# Substitutions in an antibody Fv against a DUF3850 protein

The target is a bacterial DUF3850 domain-containing protein.

Target sequence: MKTHDLKIASQHFAPVYVGVKTAELRKNDRDYQVGDLLKLREFSDGEYTGHFVIREVTHVTDVGFVAEGYVLLSMIPMNLLEAA

Starting Fv, numbered sequentially along each chain: VH: QVQLQQSDAELVKPGASVKISCKASGYNFTLFDMHWVKQKPEQGLEWIGYIVPSNGETKYNEKFKGKATLTADKSSSTAYMQLNSLTSEDSAVYFCKMEQVLYWGQGTTLTVSS VL: DIVMTQSQKFMSTSLGNRVSVTCKASQNAIPFWAWFQQKPGQSPKTLIYSENYRFSGVPDRFTGSGSGTDFTLTINNVQSEDLAEYFCQQSYGQPHTFGGGTKLEIK

In silico complex, binder last:
């Protein structure tokens, strides 16, 4: 199980933060696996804002038929109790 | 349960340095950023900065650059704040605070006295 | 810097009343604002974070609301244990900043 630190633009961060955006489209240069964690760190104007969320990958969809080398990562919020 | 246990109160002389610790338990230390806050009765609460424990990245309030140095030890799940060139203005209670779920340490009182 | 202003330094109320503690930010801080309770000699305790999420174990008589730059902590059915100081915070921009505090007294 890996944790992936990823930049996310503010326009995409906001809906993920409130829970209405439940997937991320990413180039699969990290070999994403079900059960991996995504630490999505908001990045704006050349720097991290300090805002982040943590999500667990529940499904990896190959979307190479639309975008070569890309995957759609379905994700859920991580339960803080499981982090213990 | 999440717990942030800070080191004991310190009494130090002006010009010295001190290193305050914040030991985390009950969660994955490397996933969440650790913030530090200063509290003085008449000046209220001030944000010092944070550290990203997974890679050691830090961000500082400009007011505290050169005064505070944040580090973390992943193997002991402990964050540290070193304060340098202490003056009476540094006498305060210092808290660690876990983001984004906002658990607070119990506080460490620093008294700088000549 | 985003300035957080709590214009009321002291408030007094009676058991069972509703009280509202207000905080104004000098610019937008939504959704990254929080409310903390602090009793003498203790660390702050989180009441409300991320606009309106209630922290674990906080009674439902504590609620948060806000629009743009105006943020309110409402305490319904005030209890004797609510004697404390209340601080707002923004973490929208850096540096993160706090309000000056509001001390609640209970008659």
């Amino acid at each position: 199980m890996k944790t992936h630190d990823l930049k996310i633009a503010s326009q995409h961060f906001a809906p993920v933060y409130v829970g209405v955006k439940t997937a991320e489209l990413r180039k699969n240069d990290r070999d994403y696996q079900v059960g991996d964690l995504l630490k999505l760190r908001e990045f704006s104007d050349g720097e991290y804002t300090g805002h982040f969320v943590i999500r667990e990958v529940t499904h990896v969809t190959d979307v190479g038929f639309v975008a070569e080398g890309y995957v759609l990562l379905s994700m859920i919020p991580m339960n803080l109790l499981e982090a213990a | 349960q999440v717990q942030l246990q800070q080191s004991d109160a310190e009494l130090v002389k002006p010009g010295a340095s001190v290193k305050i610790s914040c030991k985390a338990s009950g969660y994955n230390f490397t996933l969440f950023d650790m913030h530090w806050v200063k509290q003085k009765p008449e000046q209220g609460l001030e944000w010092i900065g944070y550290i990203v424990p997974s890679n050691g990245e830090t961000k500082y309030n400009e007011k505290f650059k050169g005064k505070a140095t944040l580090t973390a030890d992943k193997s002991s799940s402990t964050a540290y704040m070193q304060l340098n060139s202490l003056t009476s203005e540094d006498s305060a209670v210092y808290f660690c605070k876990m983001e984004q779920v906002l658990y607070w340490g119990q506080g460490t009182t620093l008294t700088v006295s000549s | 810097d985003i300035v957080m202003t709590q214009s009321q330094k002291f408030m007094s109320t009676s058991l069972g009343n509703r009280v509202s503690v207000t905080c104004k930010a000098s610019q937008n801080a939504i959704p990254f604002w929080a409310w903390f309770q602090q009793k003498p000699g203790q660390s702050p305790k989180t009441l409300i974070y991320s606009e309106n999420y209630r922290f674990s174990g906080v009674p439902d008589r504590f609620t948060g609301s806000g629009s743009g730059t105006d943020f309110t902590l409402t305490i319904n059915n005030v209890q004797s244990e609510d004697l404390a100081e209340y601080f707002c915070q923004q973490s929208y921009g850096q540096p993160h900043t706090f309000g000056g505090g509001t001390k609640l007294e209970i008659k």

All structures, and all judgments of whether binding rises, falls or holds, are computed rather than measured.

## VH L31S

What happens when serine replaces VH Leu31?

Computed binding goes down. Leucine rests against target Thr3, Leu37 and Ile54, and its backbone hydrogen-bonds to target Lys39. Serine reaches only Thr3, adding a hydrogen bond there, and the Fv shifts. Lost hydrophobic packing is a likely cause.

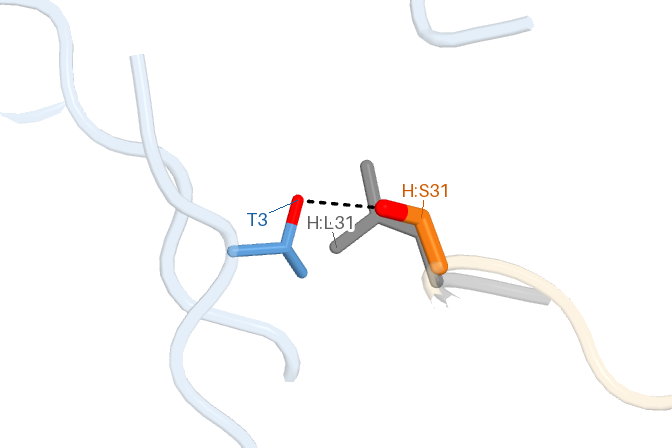
VH L31S near target Thr3, with the old binder laid onto the new pose (old side chain gray, new orange, target residues blue). Only one of the repeated predictions is pictured each time, with dashes for its possible hydrogen bonds; the description keeps to bonds found in a majority of the models.

## VH S54K

How does lysine fare in place of VH Ser54?

It underperforms in silico. Like serine, it only grazes target Asp5, forming no salt bridge. The cost may lie elsewhere: VH Asp33 loses target Lys39 and Phe52, and VL Ser50 loses its hydrogen bond to target Tyr17.

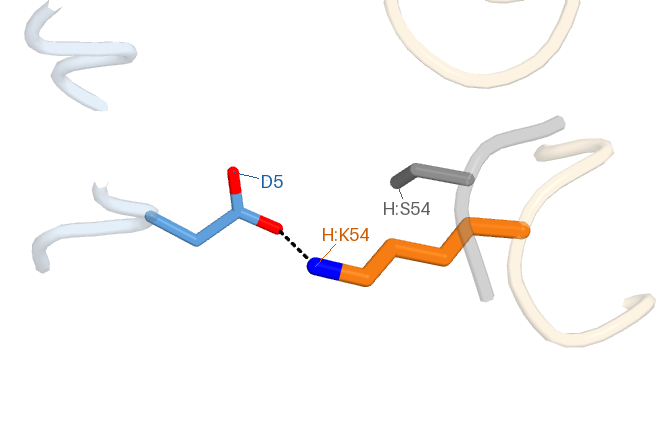
VH S54K beside target Asp5.

## VH D33Y

What does tyrosine do at VH position 33?

Computed binding falls sharply. Aspartate forms a salt bridge with target Lys39 and lies against target Phe52, whereas the mutant cannot be placed reliably. Lost charge, added bulk or both could be responsible.

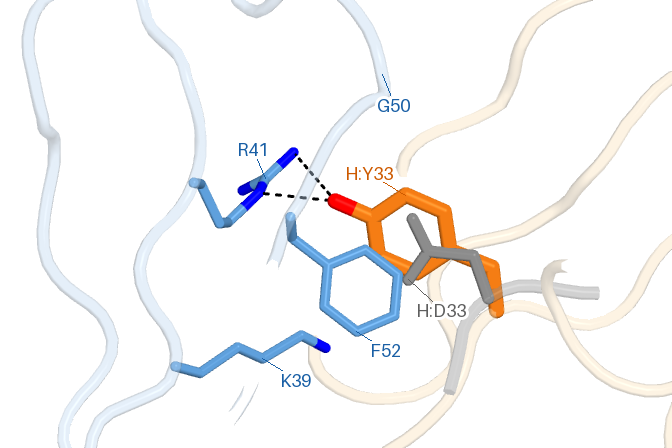
VH D33Y with target Lys39, Arg41, Gly50 and Phe52.

## VH Y50I

What if VH Tyr50 becomes isoleucine?

The mutant is expected to be a much weaker binder. Tyrosine covers target Gly50, which isoleucine hardly reaches. Glycine leaves its backbone exposed, and a long, flat side chain probably suits that surface better.

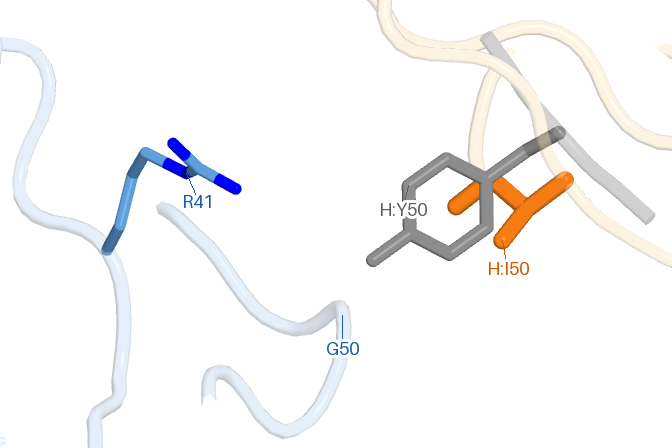
VH Y50I near target Arg41 and Gly50.

## VH Y27E + VH L31G

How do these substitutions in the first VH loop act together?

They are computed to be highly unfavorable, and the mutant's position on the target is uncertain. VH Tyr27 only brushes target Leu80 and Ala84, while glycine removes the VH Leu31 side chain that meets target Thr3, Leu37 and Ile54. Either substitution could contribute.

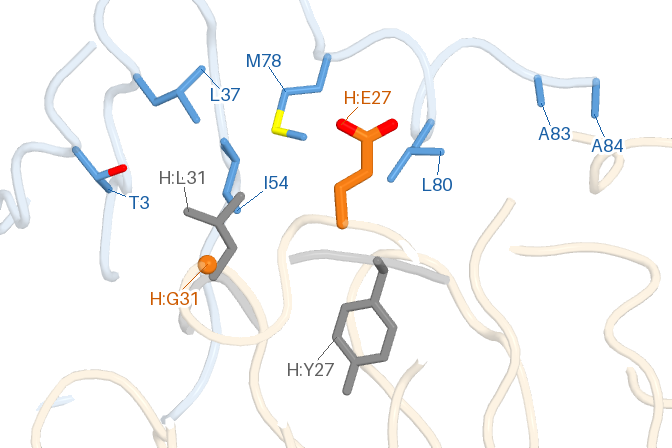
VH Y27E + VH L31G with target Thr3, Leu37, Ile54, Leu80 and Ala84.

## VH Y27G

What comes of removing the VH Tyr27 side chain?

Computed binding is about the same, and the baseline stays. The faint contacts with target Leu80 and Ala84 vanish, while VL Ser56 meets target Leu81. The ring seems dispensable, which casts suspicion on VH L31G in the previous mutant without clearing the glutamate.

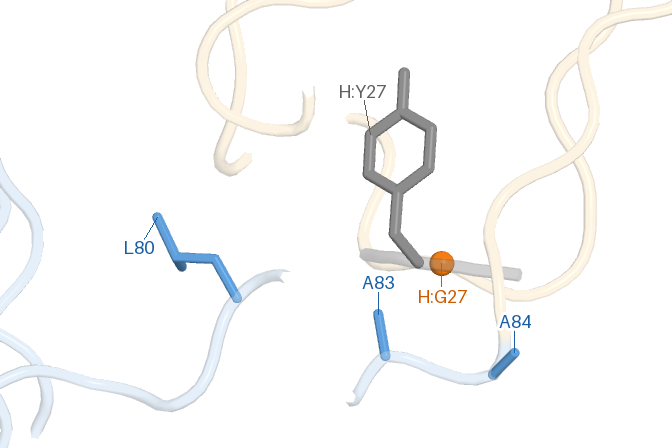
VH Y27G near target Leu80, Ala83 and Ala84.

## VH D33I

Can isoleucine stand in for VH Asp33?

It underperforms badly in silico, yielding no dependable model of the complex. Neither isoleucine nor tyrosine can form the salt bridge to target Lys39, which suggests that the negative charge matters.

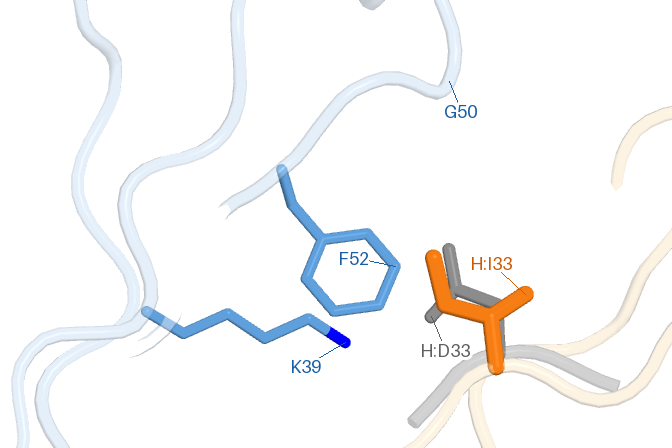
VH D33I laid onto the baseline's pose, with target Lys39, Gly50 and Phe52.

## VL S50M

How does methionine compare with VL Ser50?

It is computed to be unfavorable. Both sit against target Tyr17, but only serine hydrogen-bonds to it, and VL Pro31 loses that tyrosine in the mutant. A small polar group appears to fit better.

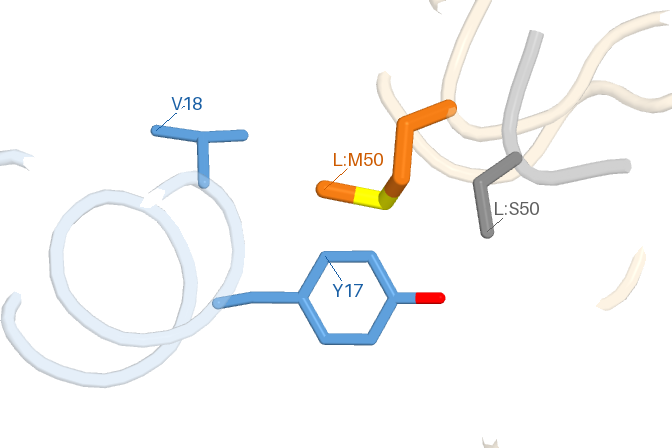
VL S50M beside target Tyr17 and Val18.

## VH N28I + VH N55D

What follows from replacing these two asparagines?

Computed binding goes up, and the pair joins the baseline. VH position 28 trades a glancing contact with target Ala83 for equally faint ones with target Met1 and Leu37. VH Asp55 forms a salt bridge with target Arg41, which asparagine only skims, and VH Val52 also settles against that arginine. The bridge plausibly outweighs repulsion from nearby target Asp5, though neither substitution is tested alone.

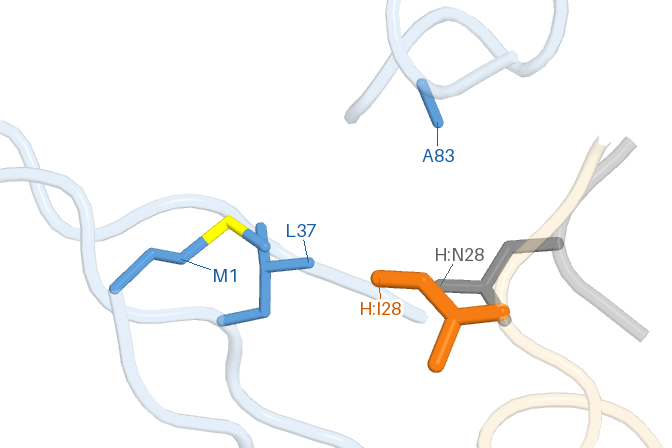
VH N28I with target Met1, Leu37 and Ala83.

## VH Y103M

What is the effect of methionine at VH position 103?

A weaker binder is expected. Tyrosine lightly touches target Leu80 and Leu81, while methionine holds no lasting contact. So small a loss does not clearly explain the result.

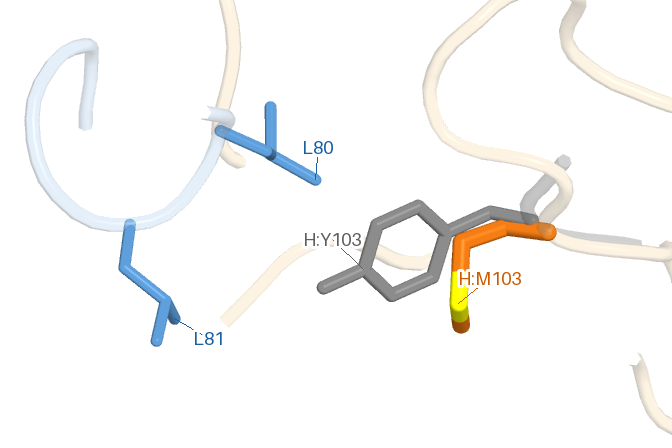
VH Y103M near target Leu80 and Leu81.

## VH E99Y

How does the Fv respond when VH Glu99 becomes tyrosine?

Its computed binding drops. Tyrosine presses against target Phe52, which glutamate scarcely meets, but VH Phe32 loses target Ile54. The new ring may disturb more packing than it adds.

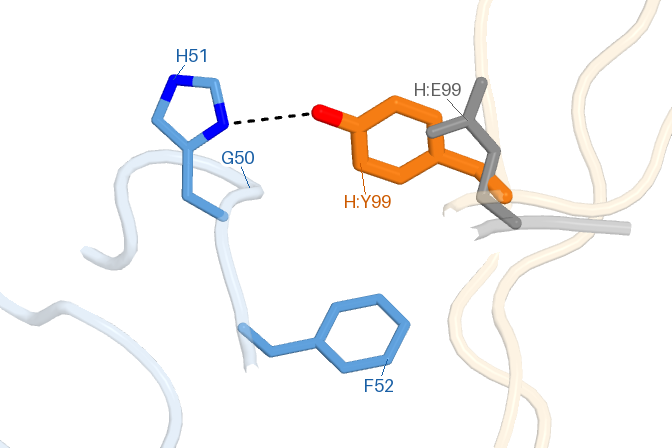
VH E99Y with target Gly50, His51 and Phe52.

## VH D55W

What happens with tryptophan at VH position 55?

The mutant underperforms by a wide margin in silico. Tryptophan lies against target Asp5 and Arg41, but this position's salt bridge disappears, as does the hydrogen bond from VH Ser54 to target Asp5. Although VH Asp33 now pairs with target Arg41, the original polar arrangement seems more valuable.

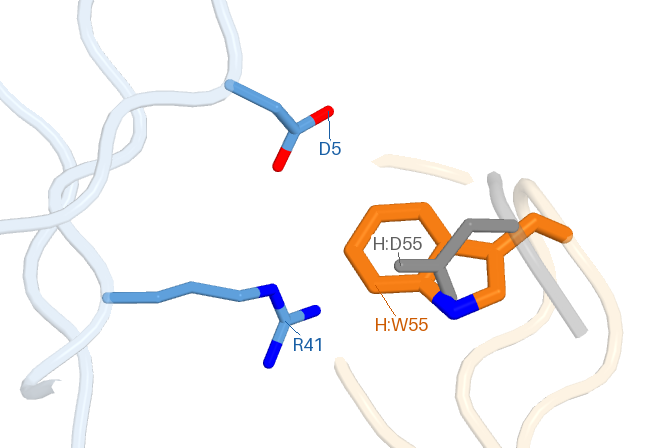
VH D55W beside target Asp5 and Arg41.

## VH V101Y + VL F32R

What does this pair of substitutions, one in each chain, do?

Computed binding goes down steeply. VH Val101 has no stable contact in the baseline, whereas tyrosine meets target Leu80 and hydrogen-bonds to the target Met78 backbone. VL Arg32 keeps phenylalanine's partners, target Tyr17 and His51, and hydrogen-bonds to both, but the VL Ser91 backbone loses its bond to that histidine. This loss or the cost of burying a charge might outweigh the gains, though neither substitution can be singled out.

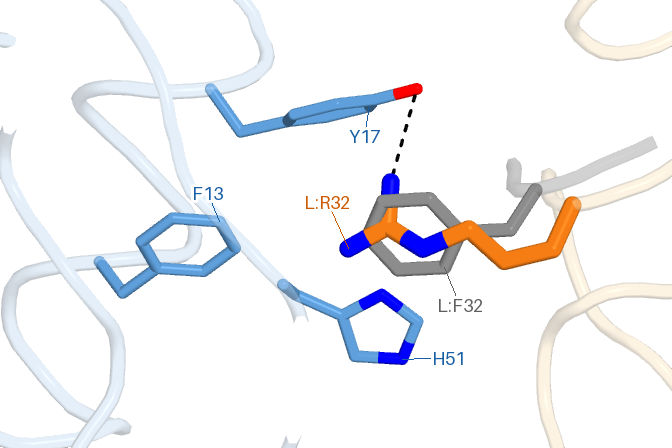
VL F32R with target Phe13, Tyr17 and His51.

## VH Y27V

How does valine fare at VH position 27?

It is computed to be roughly neutral and is not kept. A faint contact with target Leu80 gives way to one with target Ala84. VH Phe32 again loses target Ile54, so that loss alone probably does not explain VH E99Y.

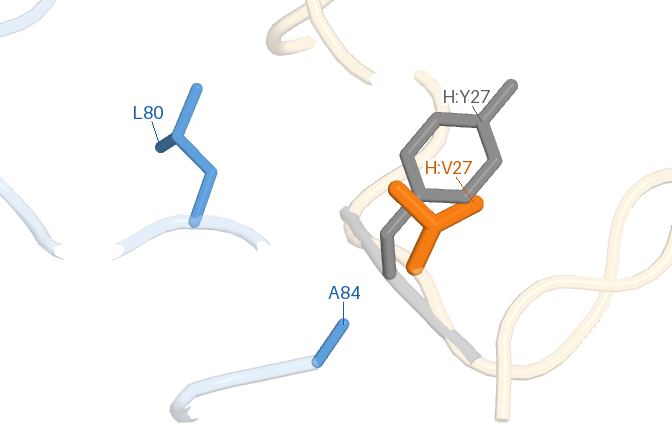
VH Y27V near target Leu80 and Ala84.

## VL Q94F

What if phenylalanine replaces VL Gln94?

The mutant outperforms in silico and becomes the baseline. Glutamine hydrogen-bonds to the backbone of target Thr49, while phenylalanine packs against the same residue. Burying nonpolar surface may be worth more here than a hydrogen bond that water can also supply.

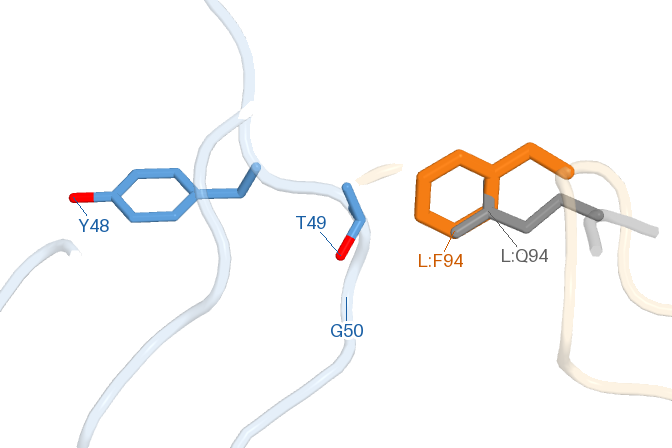
VL Q94F with target Tyr48, Thr49 and Gly50.

## VH E57Y

Can tyrosine stand in for VH Glu57?

A stronger binder is expected, and the substitution is carried forward. Glutamate pairs with target Arg41 in the starting design, but in this baseline it simply rests on target Tyr48, as tyrosine does. An aromatic partner probably suits that ring better. VH Tyr50 loosens from target Gly50, so that contact may not be the whole explanation for VH Y50I.

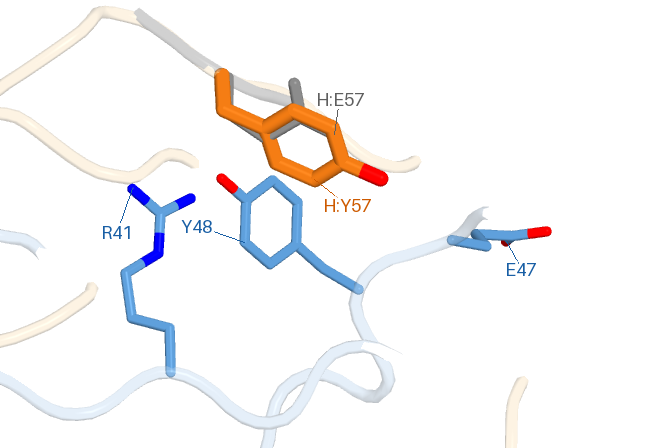
VH E57Y near target Arg41, Glu47 and Tyr48.

## VH Y50N + VH S54L

How do these substitutions in the second VH loop combine?

Together they are computed to be unfavorable. VH Asn50 gives up tyrosine's light contact with target Tyr48 and Gly50. VH Leu54 replaces serine's hydrogen bond to target Asp5 with nonpolar packing, usually a poor match for a carboxylate. Either could account for the decline.

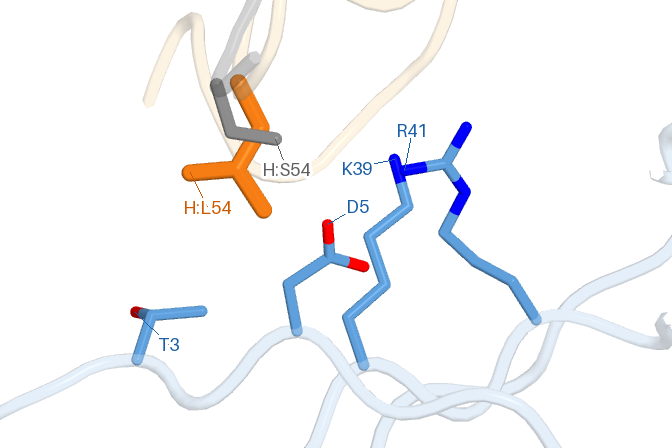
VH S54L with target Thr3, Asp5, Lys39 and Arg41.

## The final design and what the target wants

The best design carries VH N28I + VH N55D + VH E57Y + VL Q94F. It is expected to be a much stronger binder than the starting Fv, and its interface is modelled with confidence.

Final sequence: VH: QVQLQQSDAELVKPGASVKISCKASGYIFTLFDMHWVKQKPEQGLEWIGYIVPSDGYTKYNEKFKGKATLTADKSSSTAYMQLNSLTSEDSAVYFCKMEQVLYWGQGTTLTVSS VL: DIVMTQSQKFMSTSLGNRVSVTCKASQNAIPFWAWFQQKPGQSPKTLIYSENYRFSGVPDRFTGSGSGTDFTLTINNVQSEDLAEYFCQQSYGFPHTFGGGTKLEIK

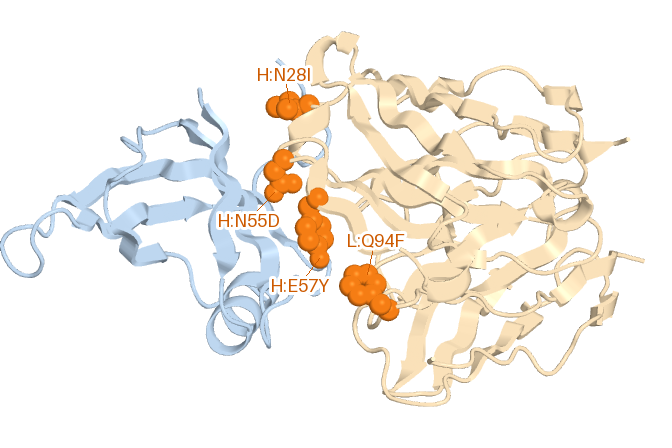
The whole final complex, with the target pale blue, the binder pale orange and side chains that differ from the start as orange spheres.

The predictions favor acidic side chains facing the target's basic strand residues: VH Asp33 for Lys39 and VH Asp55 for Arg41. Nearby, a small hydroxyl at VH position 54 suits target Asp5, and VH Lys59 pairs with target Glu47.

Around these polar contacts, they favor hydrophobic and aromatic packing. VH Leu31 covers target Thr3 and Ile54, and the rings of VH Tyr57 and VL Phe94 meet the target loop at Tyr48 and Thr49. VH Phe32 and VH Gln100 hold target Phe52, while VL Phe32 lies on target Tyr17 and His51. Tyrosine is preferred at VH positions 50 and 103, glutamate at VH 99 and serine at VL 50, although few alternatives are sampled. VH position 27 tolerates glycine or valine.

The predictions argue against shrinking VH Leu31, exchanging either bridging aspartate for a bulky neutral residue, or enlarging the serines at VH 54 and VL 50. They also caution against adding contacts at the expense of existing hydrogen bonds nearby, such as those to target Asp5 and His51.